A tyrosine on one of the target's helices is the lone aromatic residue in a binding site otherwise made of charged, polar and aliphatic side chains. The target is an Xre family protein from Bacillota, the antitoxin component of a toxin-antitoxin system, and the binder is a nanobody. Every structure and binding effect described here is computed, not measured.

Target sequence: MRLDLLNEKIKESGKTMVHLANAVGITREAFYKKLSGEFEFKLSEMNALVEDLRLTKEERDKIFFNEDSE

Starting nanobody: QVQLQESGGGLVQAGGSLRLSCAASGNISSIFLMGWYRQAPGKEREFVAAIFDDGYTFYADSVKGRFTISRDNAKNTVYLQMNSLKPEDTAVYYCASNGQLYWGQGTQVTVSS

Structure prediction before any mutation:
């Protein structure tokens, strides 16, 4: 997962972490922890981010479904 | 592209304090997250603390109230103030950035009883 690319999209959107956490359906604290890589996003949370941030299929795939890195 | 250098580790008695530093260089404009991890002998690396570029901080439960992460943007440096140290805090402490994309070399912290 490319958390750096996700963070870039979040900054470009101008949306707050509070807004995004609400859109995903989790607490702001949980959202920050997932952005840090400490916890993984669930598929439903990824889908909510793709929808809210209006990511293209290419952007979604590059961020969430790129080659695994341990 | 990003280099991280830890410093400030050492030997300290239980109950003491230590301040770690992590200086970032290279493509520092790309950094959105800085954090500290630690690894004790024979154990897996574990999360300690993180700070986002917007100032949000969070900590592992085991260090809450004792450790404080902070950042000096002018120096591109993140600090970990460690108070009330315990022998269980003995580990190599690693600085990491951008969701563990970049790592420092580590600095040893040893807390003696």
């Amino acid at each position: 997962m490319r958390l750096d690319l996700l963070n870039e999209k979040i900054k470009e959107s101008g949306k707050t972490m509070v807004h995004l956490a609400n859109a995903v359906g989790i607490t702001r604290e949980a959202f920050y922890k997932k952005l840090s890589g400490e916890f993984e996003f669930k598929l439903s949370e990824m889908n909510a981010l793709v929808e809210d941030l209006r990511l293209t299929k290419e952007e979604r795939d590059k961020i969430f479904f790129n080659e695994d890195s341990e | 592209q990003v280099q991280l250098q830890e410093s400030g580790g050492g030997l300290v008695q239980a109950g003491g304090s230590l301040r770690l530093s992590c200086a970032a260089s290279g493509n520092i404009s790309s950094i959105f997250l800085m954090g500290w991890y630690r690894q004790a002998p024979g154990k897996e690396r574990e999360f300690v603390a993180a700070i986002f570029d917007d100032g949000y901080t969070f900590y592992a439960d085991s260090v809450k109230g004792r450790f404080t992460i902070s950042r000096d943007n002018a120096k591109n440096t993140v600090y970990l103030q460690m108070n009330s140290l315990k022998p269980e805090d003995t580990a190599v402490y690693y600085c990491a950035s951008n969701g563990q994309l970049y790592w420092g070399q580590g600095t040893q912290v040893t807390v003696s009883s």

Numbering runs sequentially along each chain, not by an antibody scheme. At the start, the binder's CDR1 loop lies against target Leu3, Asp4, Asn7 and Ser36, while CDR2 gathers around the target's tyrosine, Tyr32. Each candidate carries edits to the incumbent, the best nanobody so far.

Problem: What does F32W/D54E do to the starting design?

Solution: It is predicted to destabilize the complex greatly. In the incumbent, CDR1's Phe32 rests on target Leu3, Asp4 and Asn7, and CDR2's Asp54 hydrogen-bonds to target Tyr32. Both replacements are larger and may not fit, but the candidate cannot be placed reliably on the target.

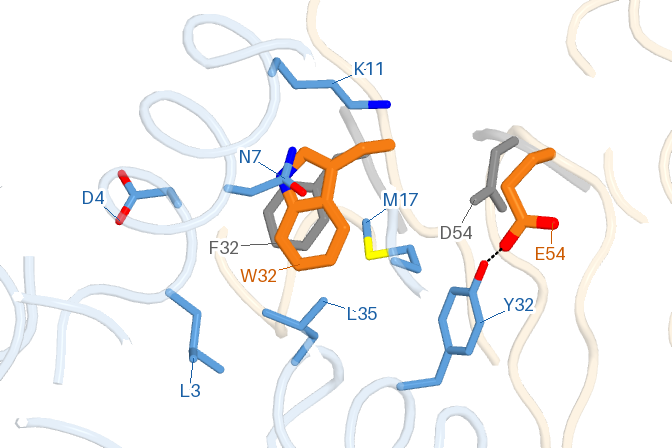
F32W/D54E near target Leu3, Asp4, Asn7 and Tyr32, with old side chains gray, new ones orange and target residues blue. Dashes in these pictures mark polar contacts in a single prediction; the discussion ignores those that don't recur across predictions.

Problem: How does F58R/Q100S fare?

Solution: Predicted binding is sharply reduced. CDR2 trades a ring lying against target Lys33 and Ser36 for a positive charge, which that lysine might repel. CDR3's Gln100 only grazes target Gly37 beforehand. With no trustworthy arrangement emerging, the cause stays open.

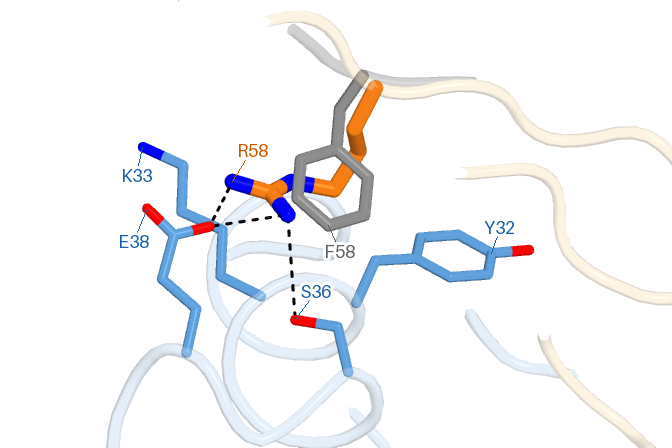
F58R beside target Tyr32, Lys33, Ser36 and Glu38.

Problem: What follows from F52V/Y56F, both in CDR2?

Solution: This candidate is expected to be a weaker binder. The binder's Phe52 spans target Tyr32, Leu35 and Ser36, whereas valine reaches only Tyr32, and the binder's ring at position 56 moves from target Tyr32 to Glu29. The nanobody shifts, gaining some contacts but losing its Asp53 salt bridge to target Lys11 and its Asp54 hydrogen bond.

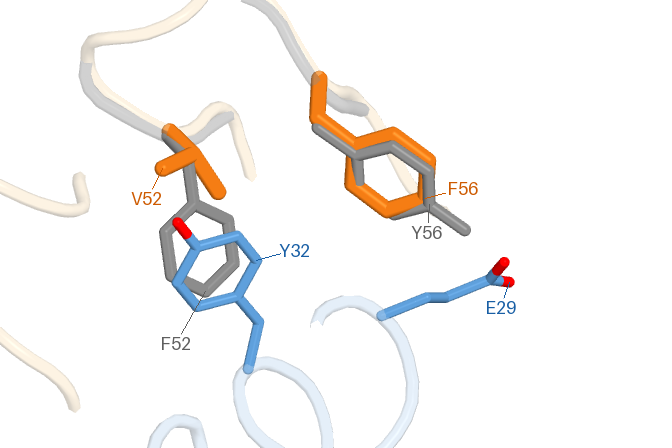
F52V/Y56F with target Glu29 and Tyr32, the old binder laid onto the new pose.

Problem: What does F32L do in CDR1?

Solution: It is predicted to boost binding greatly, and the candidate becomes the incumbent. Where phenylalanine meets target Leu3, Asp4 and Asn7, leucine settles against Asn7, Ile10, Lys11 and Met17. The smaller, flexible side chain probably suits this largely aliphatic patch. As the binder repositions, its Leu33 reaches target Asn7, its framework Phe47 meets target Ser36, and its Tyr37 hydrogen-bonds to that serine's backbone, although its Phe52 slips off the serine.

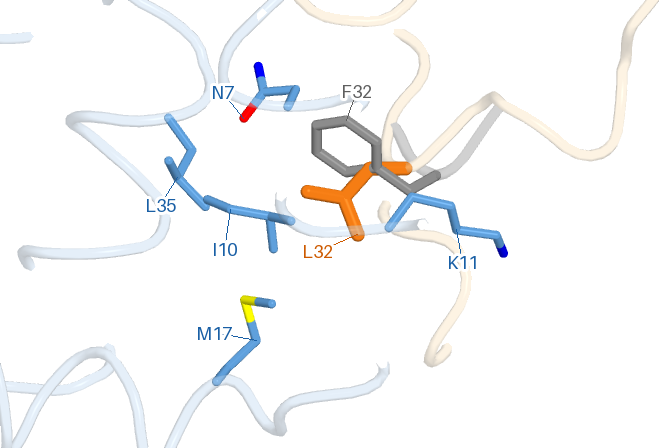
F32L among target Asn7, Ile10, Lys11 and Met17, the old binder superimposed on the new pose.

Problem: How does S30G/Y56K compare with this incumbent?

Solution: It is predicted to bind far more weakly. CDR1's position 30 stays at the fringe of target Glu8 and Lys11, and the binder's Lys56 still touches target Tyr32. Its Phe58 loses target Ser36, a small change for so large an effect. Losing ring-to-ring packing or loosening CDR1 with glycine may matter more.

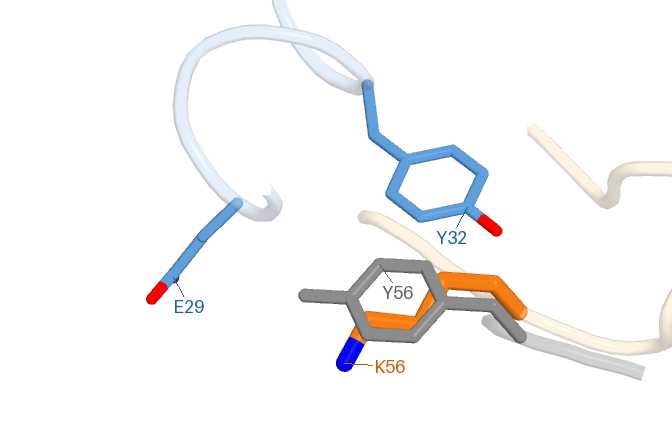
Y56K next to target Glu29 and Tyr32.

Problem: What happens with S30F/L32I in CDR1?

Solution: Predicted binding is greatly reduced, and no dependable placement emerges. Isoleucine branches closer to the backbone than leucine and may fit poorly against target Ile10 and Met17. Alternatively, a bulky ring may crowd target Glu8 and Lys11, which the serine merely brushes.

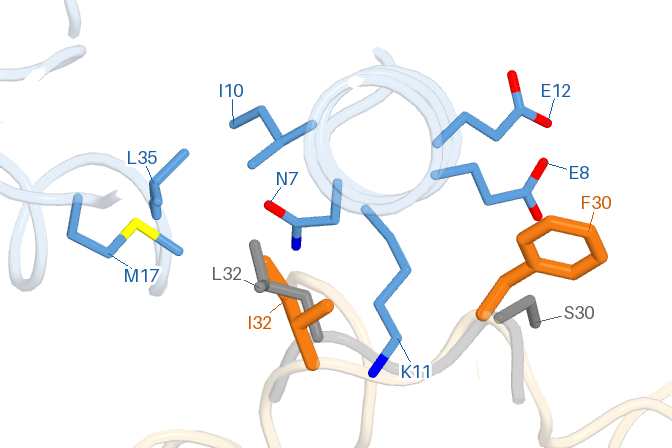
S30F/L32I near target Glu8, Ile10, Lys11 and Met17.

Problem: What is the effect of D53E/L101H?

Solution: The pair is predicted to diminish binding severely. CDR2's Glu53 keeps the salt bridge to target Lys11, and CDR3's position 101 still just skims target Arg2. Elsewhere, binder Leu32, Leu33 and Phe47 lose target Ile10, Asn7 and Ser36, respectively. The longer acid might hold its bridge at the expense of nearby packing, though neither edit is tested alone.

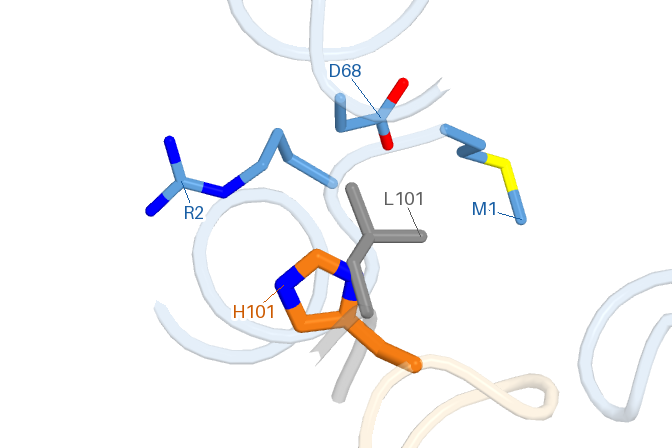
L101H with target Met1, Arg2 and Asp68.

Problem: Where does L32Q/L101Y lead?

Solution: A much weaker binder is expected. Glutamine brings a polar amide to where leucine meets target Ile10 and Met17, plausibly a poor exchange, while tyrosine adds bulk near target Arg2. The candidate's placement is too uncertain to reveal new contacts.

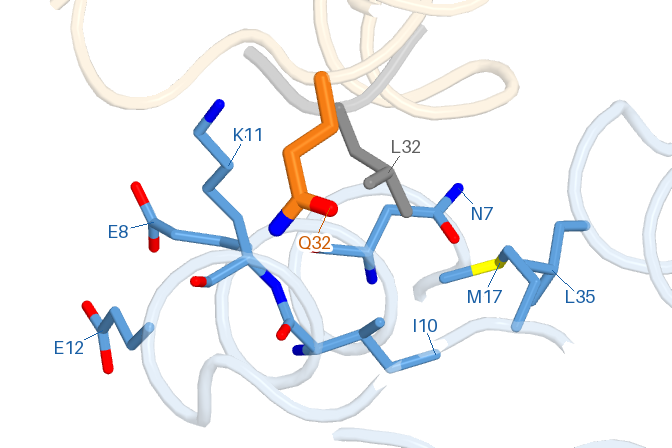
L32Q near target Asn7, Ile10, Lys11 and Met17, the candidate laid onto the earlier design's pose.

Problem: What comes of Y56W/Q100G?

Solution: Predicted binding is improved, and both edits are carried forward. CDR2's Trp56 keeps target Tyr32 and extends to Arg28, while CDR3's position 100 remains marginal to target Asp4. The binder's Phe58 loses target Ser36. The broader ring may pack better, or glycine may let CDR3 relax, and the credit cannot be divided.

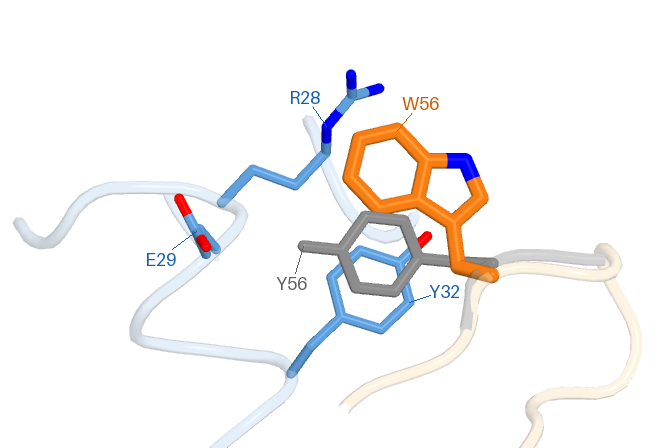
Y56W alongside target Arg28, Glu29 and Tyr32.

Problem: How does L32D/F52L compare with the new incumbent?

Solution: It is expected to be a far weaker binder. CDR1's Leu32 lies against target Asn7, Ile10, Lys11 and Met17, a largely aliphatic patch where aspartate's charge may be costly to bury. In CDR2, leucine may cover less than the ring that spans target Tyr32, Leu35 and Ser36. The candidate settles into no reliable position, so its contacts are unknown and neither edit can be singled out.

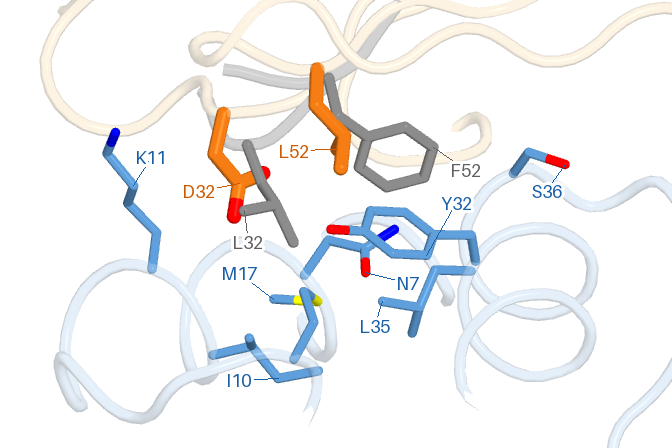
L32D/F52L near target Ile10, Lys11, Met17, Tyr32 and Leu35, the candidate superimposed on the earlier design's pose.

Problem: What does L101A do in CDR3?

Solution: It is predicted to destabilize the complex. The incumbent's Leu101 has no lasting contact with the target, whereas alanine touches target Asp4. That gain does not explain the outcome.

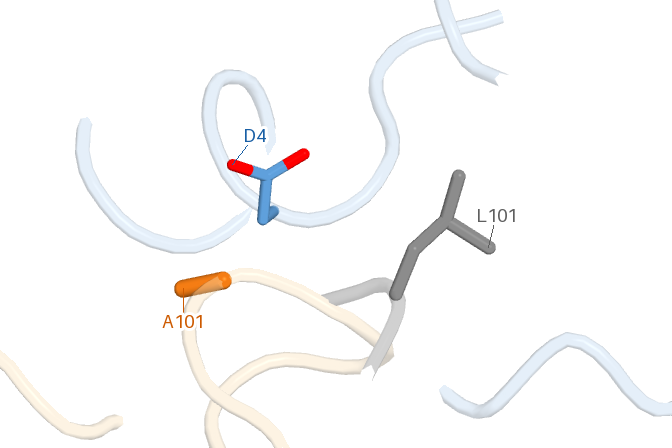
L101A by target Asp4, the old binder overlaid on the new pose.

Problem: How does the complex respond to F58E/N98T?

Solution: The candidate is predicted to bind much more weakly. Binder Glu58 retains the ring's contacts with target Tyr32 and Lys33 and forms a salt bridge to the lysine, but may be repelled by target Glu29 and Glu38 nearby. In CDR3, Asn98 makes backbone-mediated hydrogen bonds with target Asp4 and Asn7, while threonine only leans on these and Leu3. CDR1 gains hydrogen bonds to target Lys11 but loses packing through its leucines.

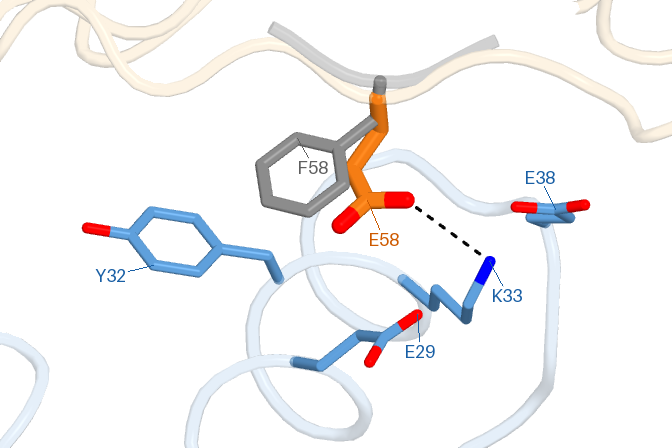
F58E amid target Glu29, Tyr32, Lys33 and Glu38.

Problem: What about I31L/D54N?

Solution: These edits are predicted to diminish binding heavily, and no credible binding geometry results. The incumbent's Ile31, in CDR1, hardly reaches target Lys11 but may help shape its loop. Neutralizing its Asp54 could also weaken the hydrogen bond to target Tyr32.

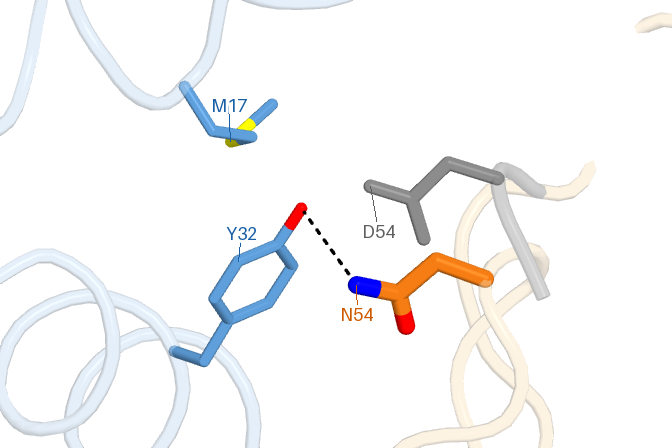
D54N with target Met17 and Tyr32.

Problem: What does F58Y/N98D bring?

Solution: Predicted binding is steeply reduced. Binder Tyr58 gains a hydrogen bond to target Glu38 but leaves Tyr32. Binder Asp98 gives up the bonds to target Asp4 and Asn7 and touches only Leu3, perhaps because the two aspartates repel. The nanobody moves, and its Leu32 loses target Ile10 and Lys11.

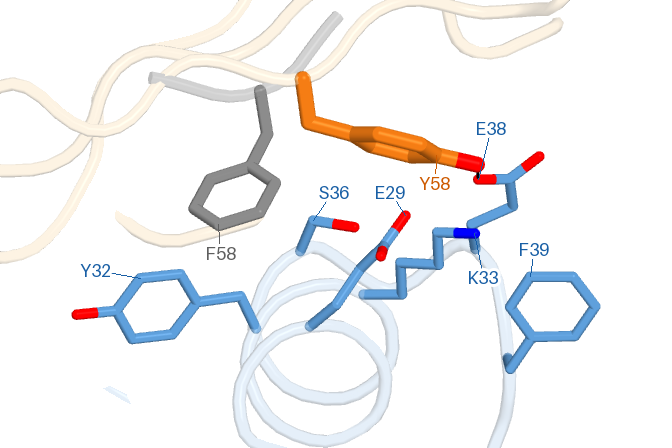
F58Y near target Tyr32, Lys33 and Glu38.

Problem: How does A50R in CDR2 turn out?

Solution: It is expected to give a weaker binder. Alanine scarcely meets target Ser36, while arginine presses against it and hydrogen-bonds to its backbone. However, binder Leu33, Tyr37 and Phe47 all lose their hold on that serine. The long side chain seems to displace more than it supplies, despite some contacts gained elsewhere.

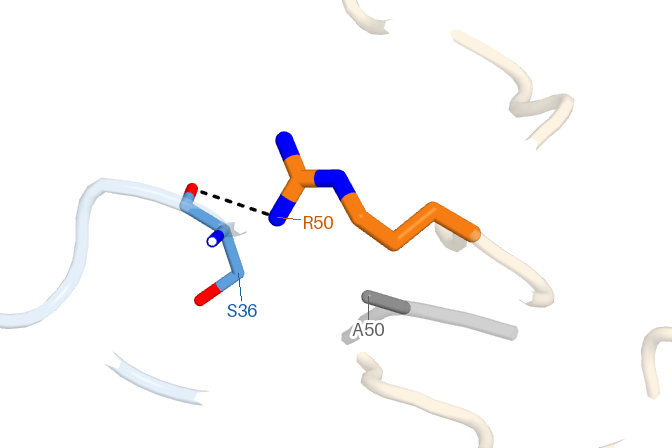
A50R beside target Ser36.

Problem: What results from F52K/G99D?

Solution: The pair is predicted to destabilize the complex severely, leaving the binder's position unresolved. Lysine replaces the ring covering target Tyr32, Leu35 and Ser36, and aspartate adds an acid where CDR3's glycine sits near target Leu3, Asp4 and Asn7. Either charge could be costly to bury.

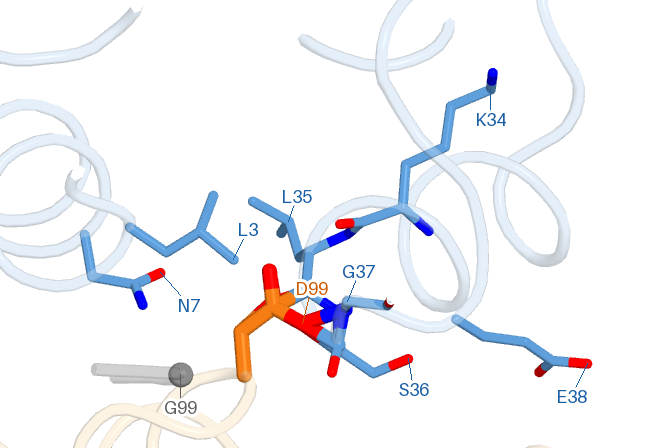
G99D with target Leu3, Asn7, Leu35 and Ser36.

Problem: What is the outcome of F58G/L101A?

Solution: This candidate is predicted to bind more tightly and takes over as the incumbent. Binder Gly58 gives up the ring's contacts with target Tyr32 and Lys33, binder Ala101 touches target Asp4, and binder Trp56 loses target Arg28. Since L101A alone is unfavorable, F58G appears to supply the gain, at least alongside that alanine. The contacts do not show why.

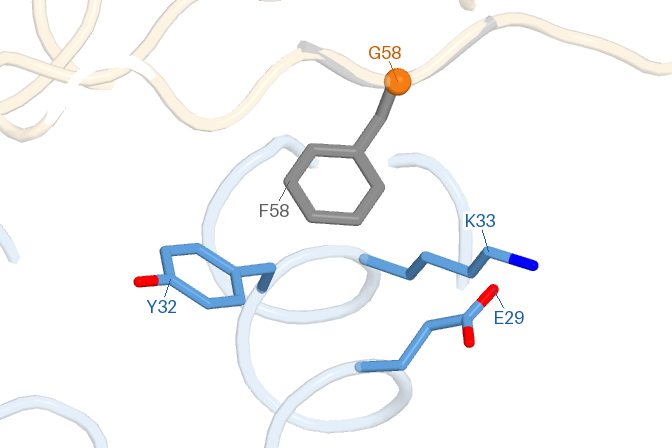
F58G near target Glu29, Tyr32 and Lys33.

Problem: What does F52L do on its own?

Solution: It is predicted to diminish binding greatly. Phenylalanine covers target Tyr32, Leu35 and Ser36, but leucine, like valine earlier, keeps only Tyr32. The binder's Leu33 picks up target Leu35 without making up the difference. This spot apparently needs the breadth of a ring as well as hydrophobicity.

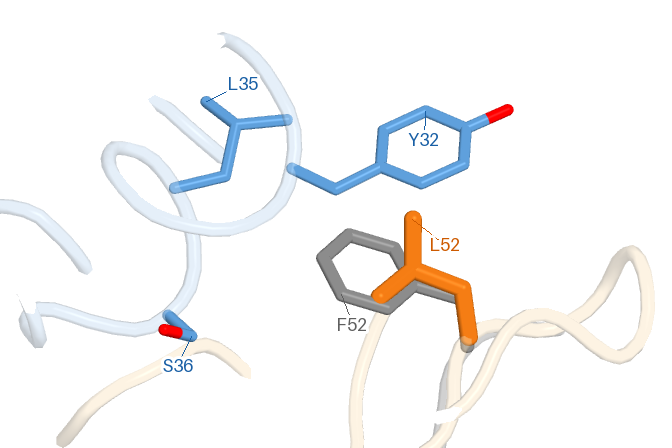
F52L against target Tyr32, Leu35 and Ser36.

Problem: How does S29G/L33F in CDR1 perform?

Solution: Predicted binding is reduced. Binder position 29 remains on the edge of target Lys11, and binder Phe33 adds target Leu35 to leucine's contacts with Asn7 and Ser36. Meanwhile, the binder's Phe52 loses target Ser36, and its Asn98 loses packing against target Asp4. The ring may crowd its neighbors, or glycine may loosen the loop.

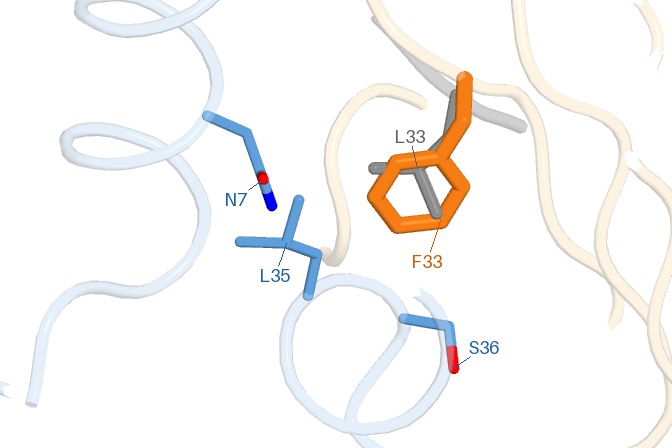
L33F by target Asn7, Leu35 and Ser36.

The best design overall carries F32L/Y56W/F58G/Q100G/L101A. It is predicted to bind far more tightly than the starting nanobody, and its interface is modelled with confidence.

Final nanobody: QVQLQESGGGLVQAGGSLRLSCAASGNISSILLMGWYRQAPGKEREFVAAIFDDGWTGYADSVKGRFTISRDNAKNTVYLQMNSLKPEDTAVYYCASNGGAYWGQGTQVTVSS

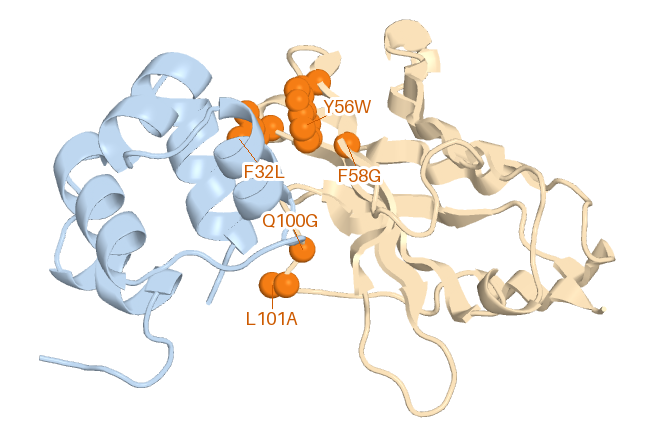
The whole final complex, with the target pale blue, the binder pale orange and side chains that differ from the start as orange spheres.

Against this target, the predictions favor leucine at binder position 32, nestled against target Asn7, Ile10, Lys11 and Met17. Around target Tyr32 they favor aromatic CDR2 side chains, most clearly Phe52, with Trp56 beside it and Asp54 supplying a hydrogen bond. The favored interface also pairs binder Asp53 with target Lys11, ties binder Asn98 to target Asp4 and Asn7, and surrounds target Ser36 with binder Leu33, Tyr37 and Phe47. Small residues suit binder positions 50 and 58, with alanine at the first and, in the company of Ala101, glycine at the second.

The predictions argue against shrinking the binder's Phe52, restoring a ring at its position 32 or pushing arginine toward target Ser36. More tentatively, since these edits come in pairs, they discourage polar or charged side chains at binder position 32, charges at 52, 56 or 58, and even conservative replacements of binder Asp53, Asp54 or Asn98. A new hydrogen bond or salt bridge is not expected to help when it comes at the cost of contacts already in place.